Substitutions in a minibinder directed against a DUF1036 domain-containing protein

The target was a DUF1036 domain-containing protein from Alphaproteobacteria, with the sequence: MNAFRLSIALVVASCAFAPHPAKADFTVCNRTPDQVTVASAWVSPSGGFTSEGWWKLRACGGCERVVLRSETSDPHNYFFYAHGDGREWRGHSAFCTTPGAFKIGDAKRCIFGRRGQMKNFVHVTSRSGNHTHSLTGRSSSGRVCID

The starting design was a 94-residue minibinder: MKTQNKSKAEIRKEFNESLEDMAEFLEEILKTGDLEAKLDYLQVQKEMEVLLEENELGVEKFKEFFKEKGFKFKNGEELKKELSEFLDKLLAEA

The two are predicted to dock like this:
Amino acid sequence: MNAFRLSIALVVASCAFAPHPAKADFTVCNRTPDQVTVASAWVSPSGGFTSEGWWKLRACGGCERVVLRSETSDPHNYFFYAHGDGREWRGHSAFCTTPGAFKIGDAKRCIFGRRGQMKNFVHVTSRSGNHTHSLTGRSSSGRVCID
Amino acid sequence: MKTQNKSKAEIRKEFNESLEDMAEFLEEILKTGDLEAKLDYLQVQKEMEVLLEENELGVEKFKEFFKEKGFKFKNGEELKKELSEFLDKLLAEA
Repeated sequence: MNAFRLSIALVVASCAFAPHPAKADFTVCNRTPDQVTVASAWVSPSGGFTSEGWWKLRACGGCERVVLRSETSDPHNYFFYAHGDGREWRGHSAFCTTPGAFKIGDAKRCIFGRRGQMKNFVHVTSRSGNHTHSLTGRSSSGRVCID
Repeated sequence: MKTQNKSKAEIRKEFNESLEDMAEFLEEILKTGDLEAKLDYLQVQKEMEVLLEENELGVEKFKEFFKEKGFKFKNGEELKKELSEFLDKLLAEA
């Protein structure tokens, strides 16, 4: 087990296993009464950041896995940006997006001409690497989700 | 690849939204030859490619279609018609 303690970031399959975080996905769930559109970002295996969009989360219970464990080299630090019904979920971590679908492997740069848009993503930390983040709130008209 | 594929209806809606943008840029290209409009057109094409790829729909067929066509459409209406028909075929195969 001795050599494996130093290789938590490396998968070395042997008799004594270095621990890896449990299989961990980042899931965003929409608990608002309006559809929400989500982009995610994560640390790439290459050490930079990747951003991806867009997921459309149905009102009142839509959930999507917006980062898979297999995609990130740092499953304890996730990022999302979301908008819907005149509101945004914004943070302090800027990543590139485009209006249509995207998967951007160097997301700290926005080299996509007039269509590239830096958005301020919410930073979400996870101790286990597995996390479900719920978006809550009322519609602009005061509606709430009804079970 | 993420396991949360969009429905055919959702894919069609998003593809058509991109297609409207693409048609507008095509009209600008045909009218003025503007380089920025050409770059925006190509970027919308890439966004449509990502949509198809993320949903396991014949993205290589789409790339081949545009490799041959490029900007060679009579107008935005022709572009929309041809790409809508292309998408219909892809979705029927899925």

All structures and effects on binding described here were computed, and should be read as plausible estimates rather than measurements.

The first round introduced N16Q in the binder's first helix, where N16 made no stable contact with the target. With this substitution in place, predicted binding was about the same as for the starting design, which remained the parent sequence. Q16 found no partner either, so lengthening the amide side chain probably mattered little.

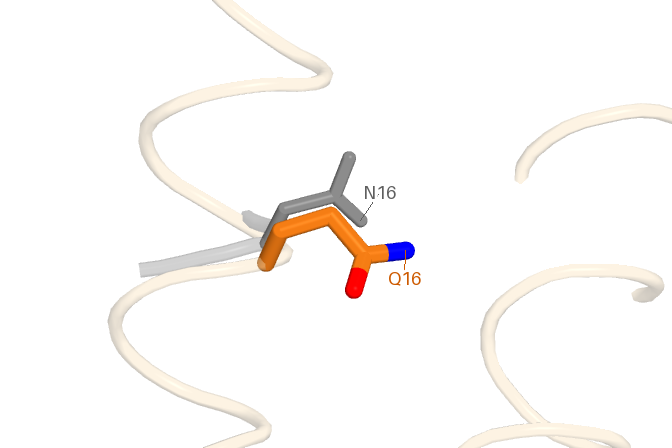
Close-up of N16Q, with the old side chain in gray and the new one in orange; target residues, blue in other close-ups, are too distant to be drawn. In every panel, a dashed line is a polar contact in that particular model; the text counts only contacts that most of the models share.

The second round tested D34Y/E47N. Binder loop residue D34 only grazed target R114, whereas E47, in the second helix, packed against and hydrogen-bonded to target T98 and G100 and formed a salt bridge with R115. The predicted outcome was a strongly destabilized complex, and the pair was discarded. Y34 had no stable contact, N47 lay against target F102, and the binder shifted, trading several contacts elsewhere. Loss of the glutamate's interactions was the likelier cause, although the two substitutions were not separated.

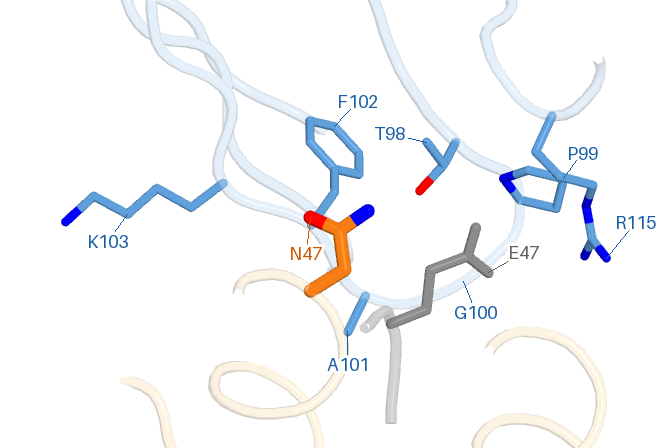
E47N with target residues T98 to K103 and R115.

D21G/L51S altered both helices: binder D21 formed a salt bridge with target R115, and L51 brushed target A101. Computed affinity turned out far lower, and the parent sequence was kept. The variant could not be placed reliably on the target. The missing charge, a helix-weakening glycine and the loss of a hydrophobic leucine could each have contributed.

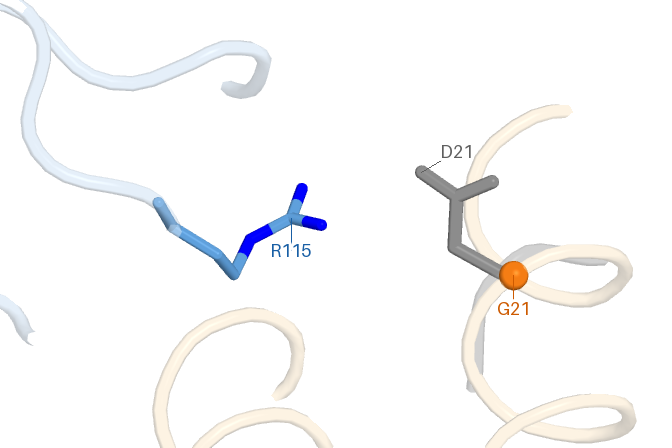
D21G laid onto the parent's pose, with target R115.

In Q4D/E14W, binder loop residue Q4 had made marginal contact with target E64, and E14, in the first helix, had formed a salt bridge with target K56. Scoring the pair suggested much poorer binding, and it was dropped. No dependable pose emerged, but an acid near E64 or a bulky ring in place of the salt bridge might have been responsible.

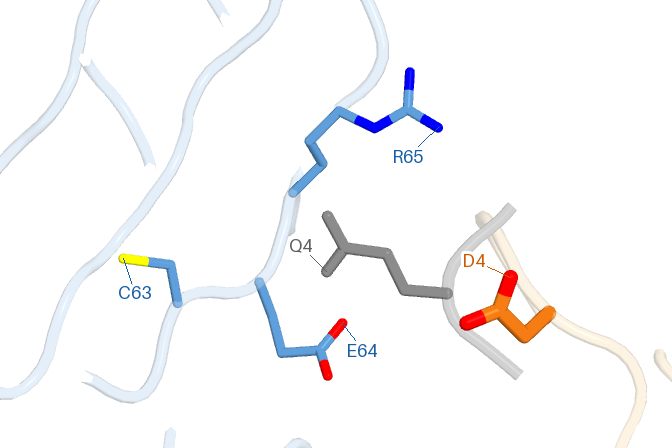
Q4D with target C63, E64 and R65.

K6M/E14D changed the same partner of target K56, along with binder loop residue K6, which hydrogen-bonded to the backbone of target W54. For this pair, predicted binding was higher, and the variant became the parent sequence. D14 retained the salt bridge, while M6 packed against K56. The two may have suited different parts of that lysine, its charged tip and its hydrocarbon stem, but their separate contributions were unknown.

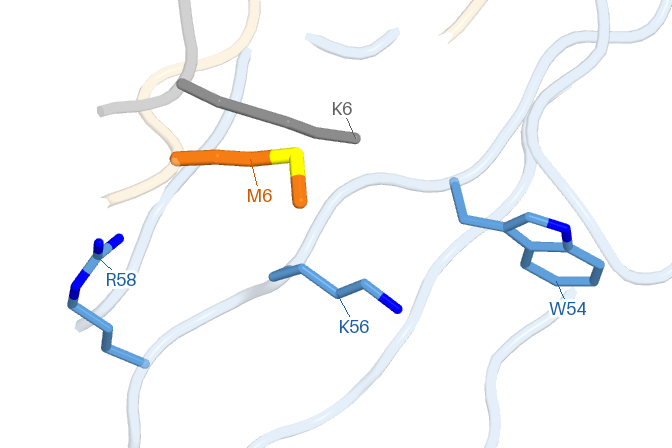
K6M with target W54, K56 and R58.

The sixth round introduced S18M/E56V. In the binder's first helix, S18 scarcely reached target G100, and binder loop residue E56 had no stable contact. When the pair was modeled, the complex was stabilized, and both substitutions were carried forward. M18 packed against G100, V56 remained without a partner, and binder D40 gained a hydrogen bond to the backbone of target R114. Glycine leaves room for a long neighboring side chain, which may have favored methionine, though an indirect effect of V56 could not be excluded.

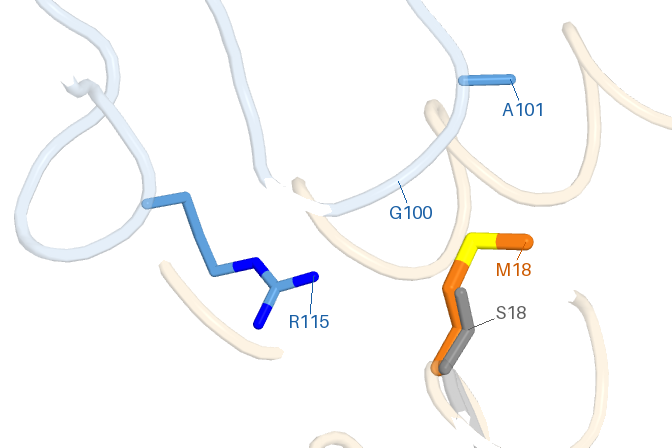
S18M with target G100, A101 and R115.

N5S replaced a binder loop residue that lightly touched target R58 and E64. With serine in place, predicted binding was weaker than for the parent sequence, so N5 was retained. S5 still grazed E64, and binder K2 gained packing against target V67. These small changes did not clearly explain the decline.

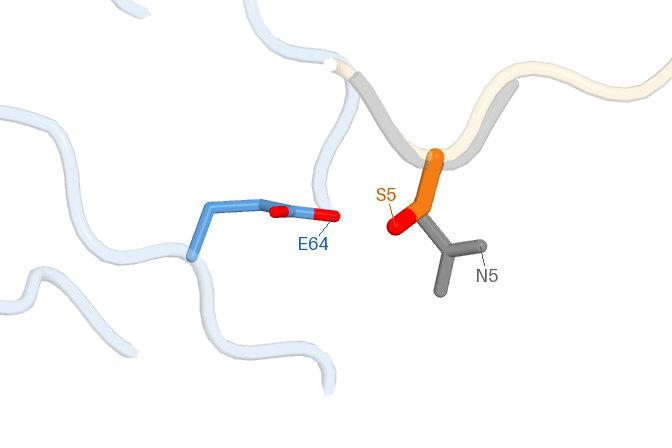
N5S with target E64.

S7H lay in the same binder loop, where S7 made slight contact with target R58. The substitution left the modeled complex about as stable as before and was not adopted. H7 had no persistent contact, consistent with a peripheral position.

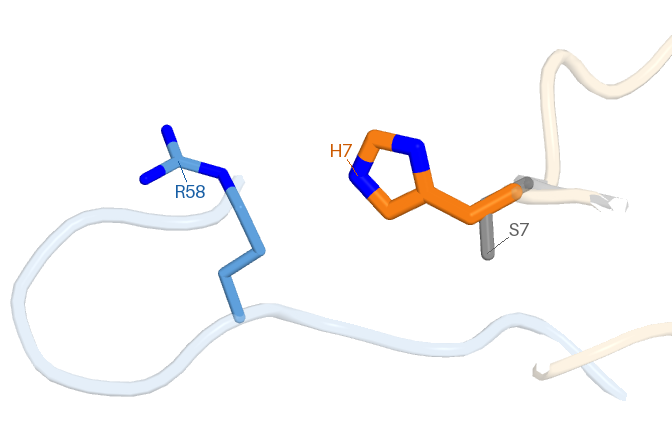
S7H with target R58.

E36Y/D40E changed two acids in the binder's second helix. E36 only skimmed target R114, while D40 held it through packing, a salt bridge and a hydrogen bond to its backbone. Predicted affinity proved far lower, and the pair was rejected. No reliable pose was obtained. Since D40E preserved the charge, the cause may have been the extra length of glutamate, the replacement of E36 by a neutral ring, or both.

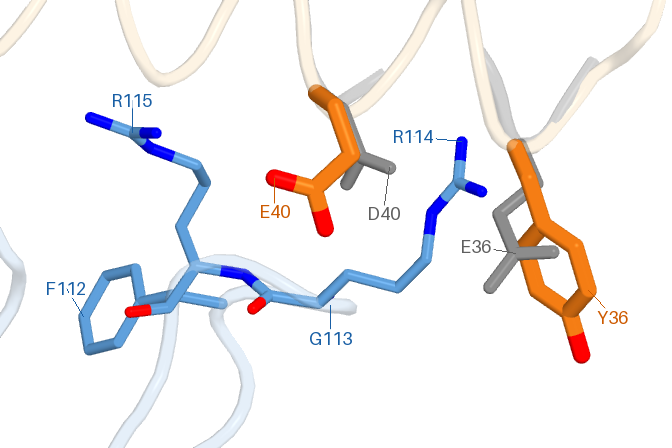
E36Y/D40E laid onto the parent's pose, with target F112, G113, R114 and R115.

The tenth round tested E28W in the first helix, where binder E28 also formed a salt bridge with target R114. Modeling suggested much poorer binding, and E28 was kept. W28 made no stable contact, and binder K2, E10 and D21 lost contacts with target V66, R58 and R115, respectively. Exchanging the acid for a bulky ring apparently unsettled the interface well beyond one salt bridge.

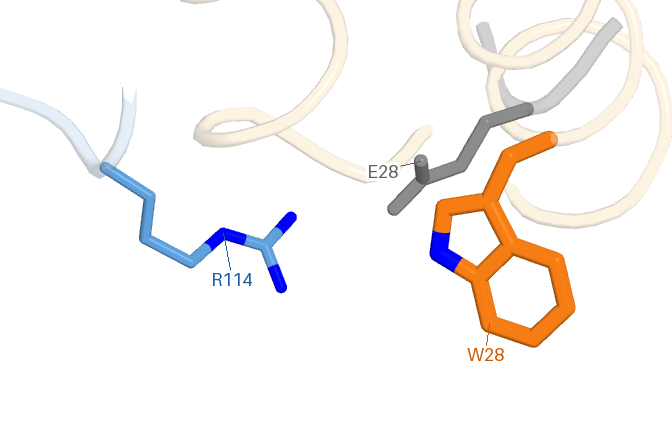
E28W with target R114.

E47Y replaced the binder glutamate that packed against target T98, G100 and A101, hydrogen-bonded to the first two and paired with R115. For this variant, predicted binding was far lower, and it was set aside. Its placement on the target was uncertain; tyrosine presumably could not reproduce the interactions of a compact, charged carboxylate.

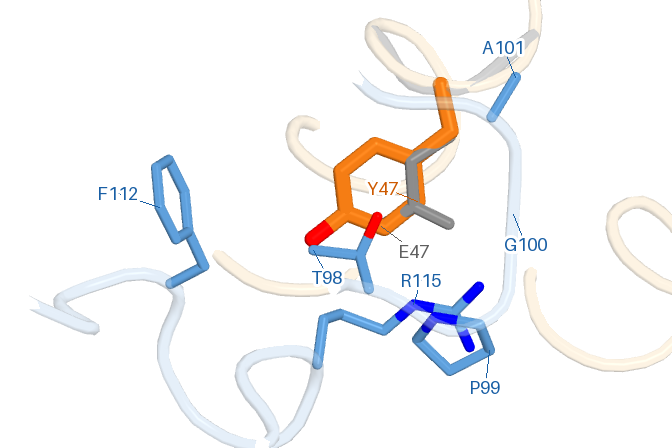
E47Y laid onto the parent's pose, with target T98 to A101, F112 and R115.

E47Q exchanged the same glutamate, with the same contacts, for its amide. When it was modeled, the complex was greatly destabilized, and E47 again stayed. There was no trustworthy pose to inspect. Because glutamine nearly matches glutamate in size, the result pointed to the negative charge facing target R115, which asparagine and tyrosine had also lacked.

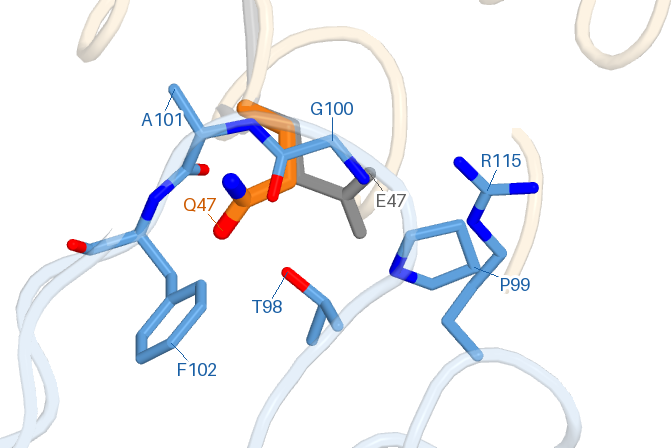
E47Q laid onto the parent's pose, with target T98 to F102 and R115.

N5F/F25I involved binder N5, on the fringe of target R58 and E64, and binder F25, which rested against target R114 and R115 from the first helix. With both substitutions in place, predicted binding was much weaker than for the parent sequence, and neither was kept. F5 had no stable contact, I25 hardly reached R115, and binder K2, Q4 and M6 lost contacts. Isoleucine probably offered the arginines less surface than a flat ring, but position 5 had already proved sensitive and may have contributed.

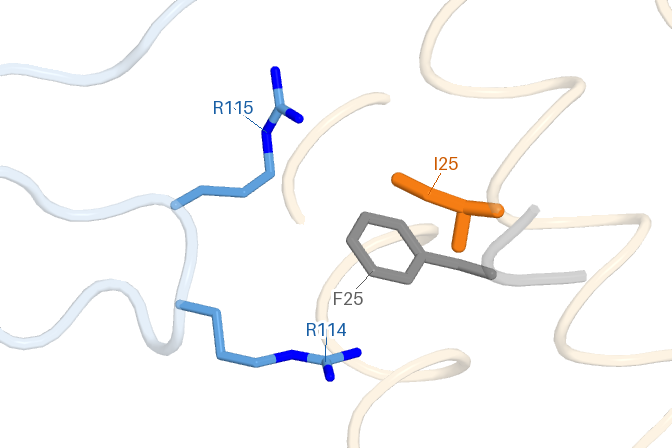
F25I with target R114 and R115.

E54Q altered a glutamate in the binder's second helix that sat near target E52, another acid. The predicted outcome was a more stable complex, and the variant became the parent sequence. Q54 hydrogen-bonded to the backbone of target G53 and packed against W55, although binder E47 lost its hydrogen bond to target T98. The amide likely relieved charge repulsion while supplying a hydrogen-bond donor of similar reach.

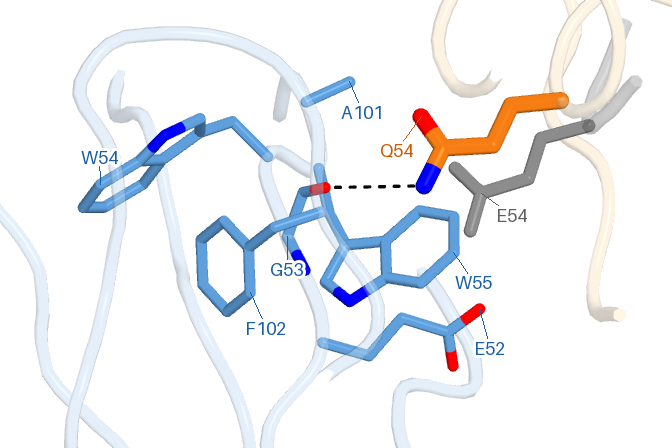
E54Q with target E52 to W55, A101 and F102.

M6S replaced the binder loop methionine that lay against target K56. Computed affinity turned out lower, and M6 was retained. S6 made no stable contact, binder Q4 lost its hydrogen bond to the K56 backbone, and contacts around target R114 and R115 rearranged. Serine was probably too short to reach the target, as both lysine and methionine had done.

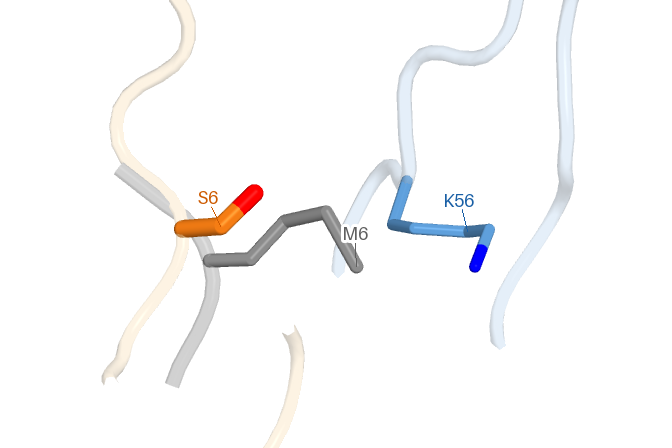
M6S with target K56.

The best design overall carried K6M/E14D/S18M/E54Q/E56V, had a confidently modeled interface and was predicted to bind far better than the starting design. Its sequence was: MKTQNMSKAEIRKDFNEMLEDMAEFLEEILKTGDLEAKLDYLQVQKEMEVLLEQNVLGVEKFKEFFKEKGFKFKNGEELKKELSEFLDKLLAEA

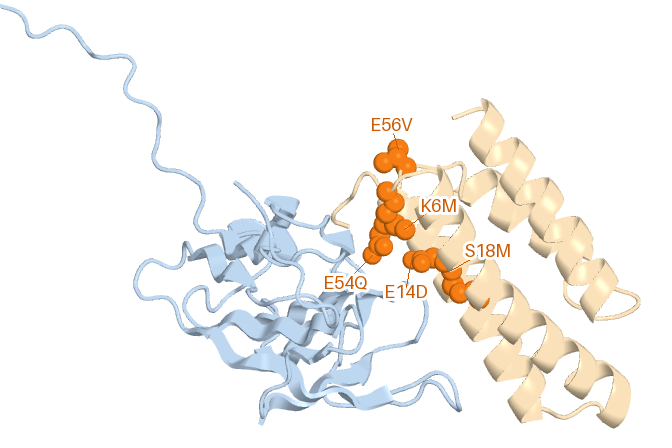
The whole final complex, with the target in pale blue, the binder in pale orange and the side chains that differ from the start as orange spheres.

Taken together, the predictions favored a binder that met target R114 and R115 with acids. The evidence was clearest for binder E28 and E47; D21, D40 and the aromatic F25 also engaged these arginines but were changed only in pairs. Near target E52, a neutral amide was preferred at binder position 54. The favored designs also offered target K56 a methionine at position 6 and an acid at 14, covered target G100 with a methionine at 18, and kept asparagine at 5. Binder K2, paired with target E52 and E71, and the packing residues Q43, V44 and V50 of the binder belonged to the modeled interface but were never varied. The predictions argued against neutralizing the acids that faced the arginines, replacing them with bulky rings, cutting position 6 back to serine, or placing a negative charge beside target E52.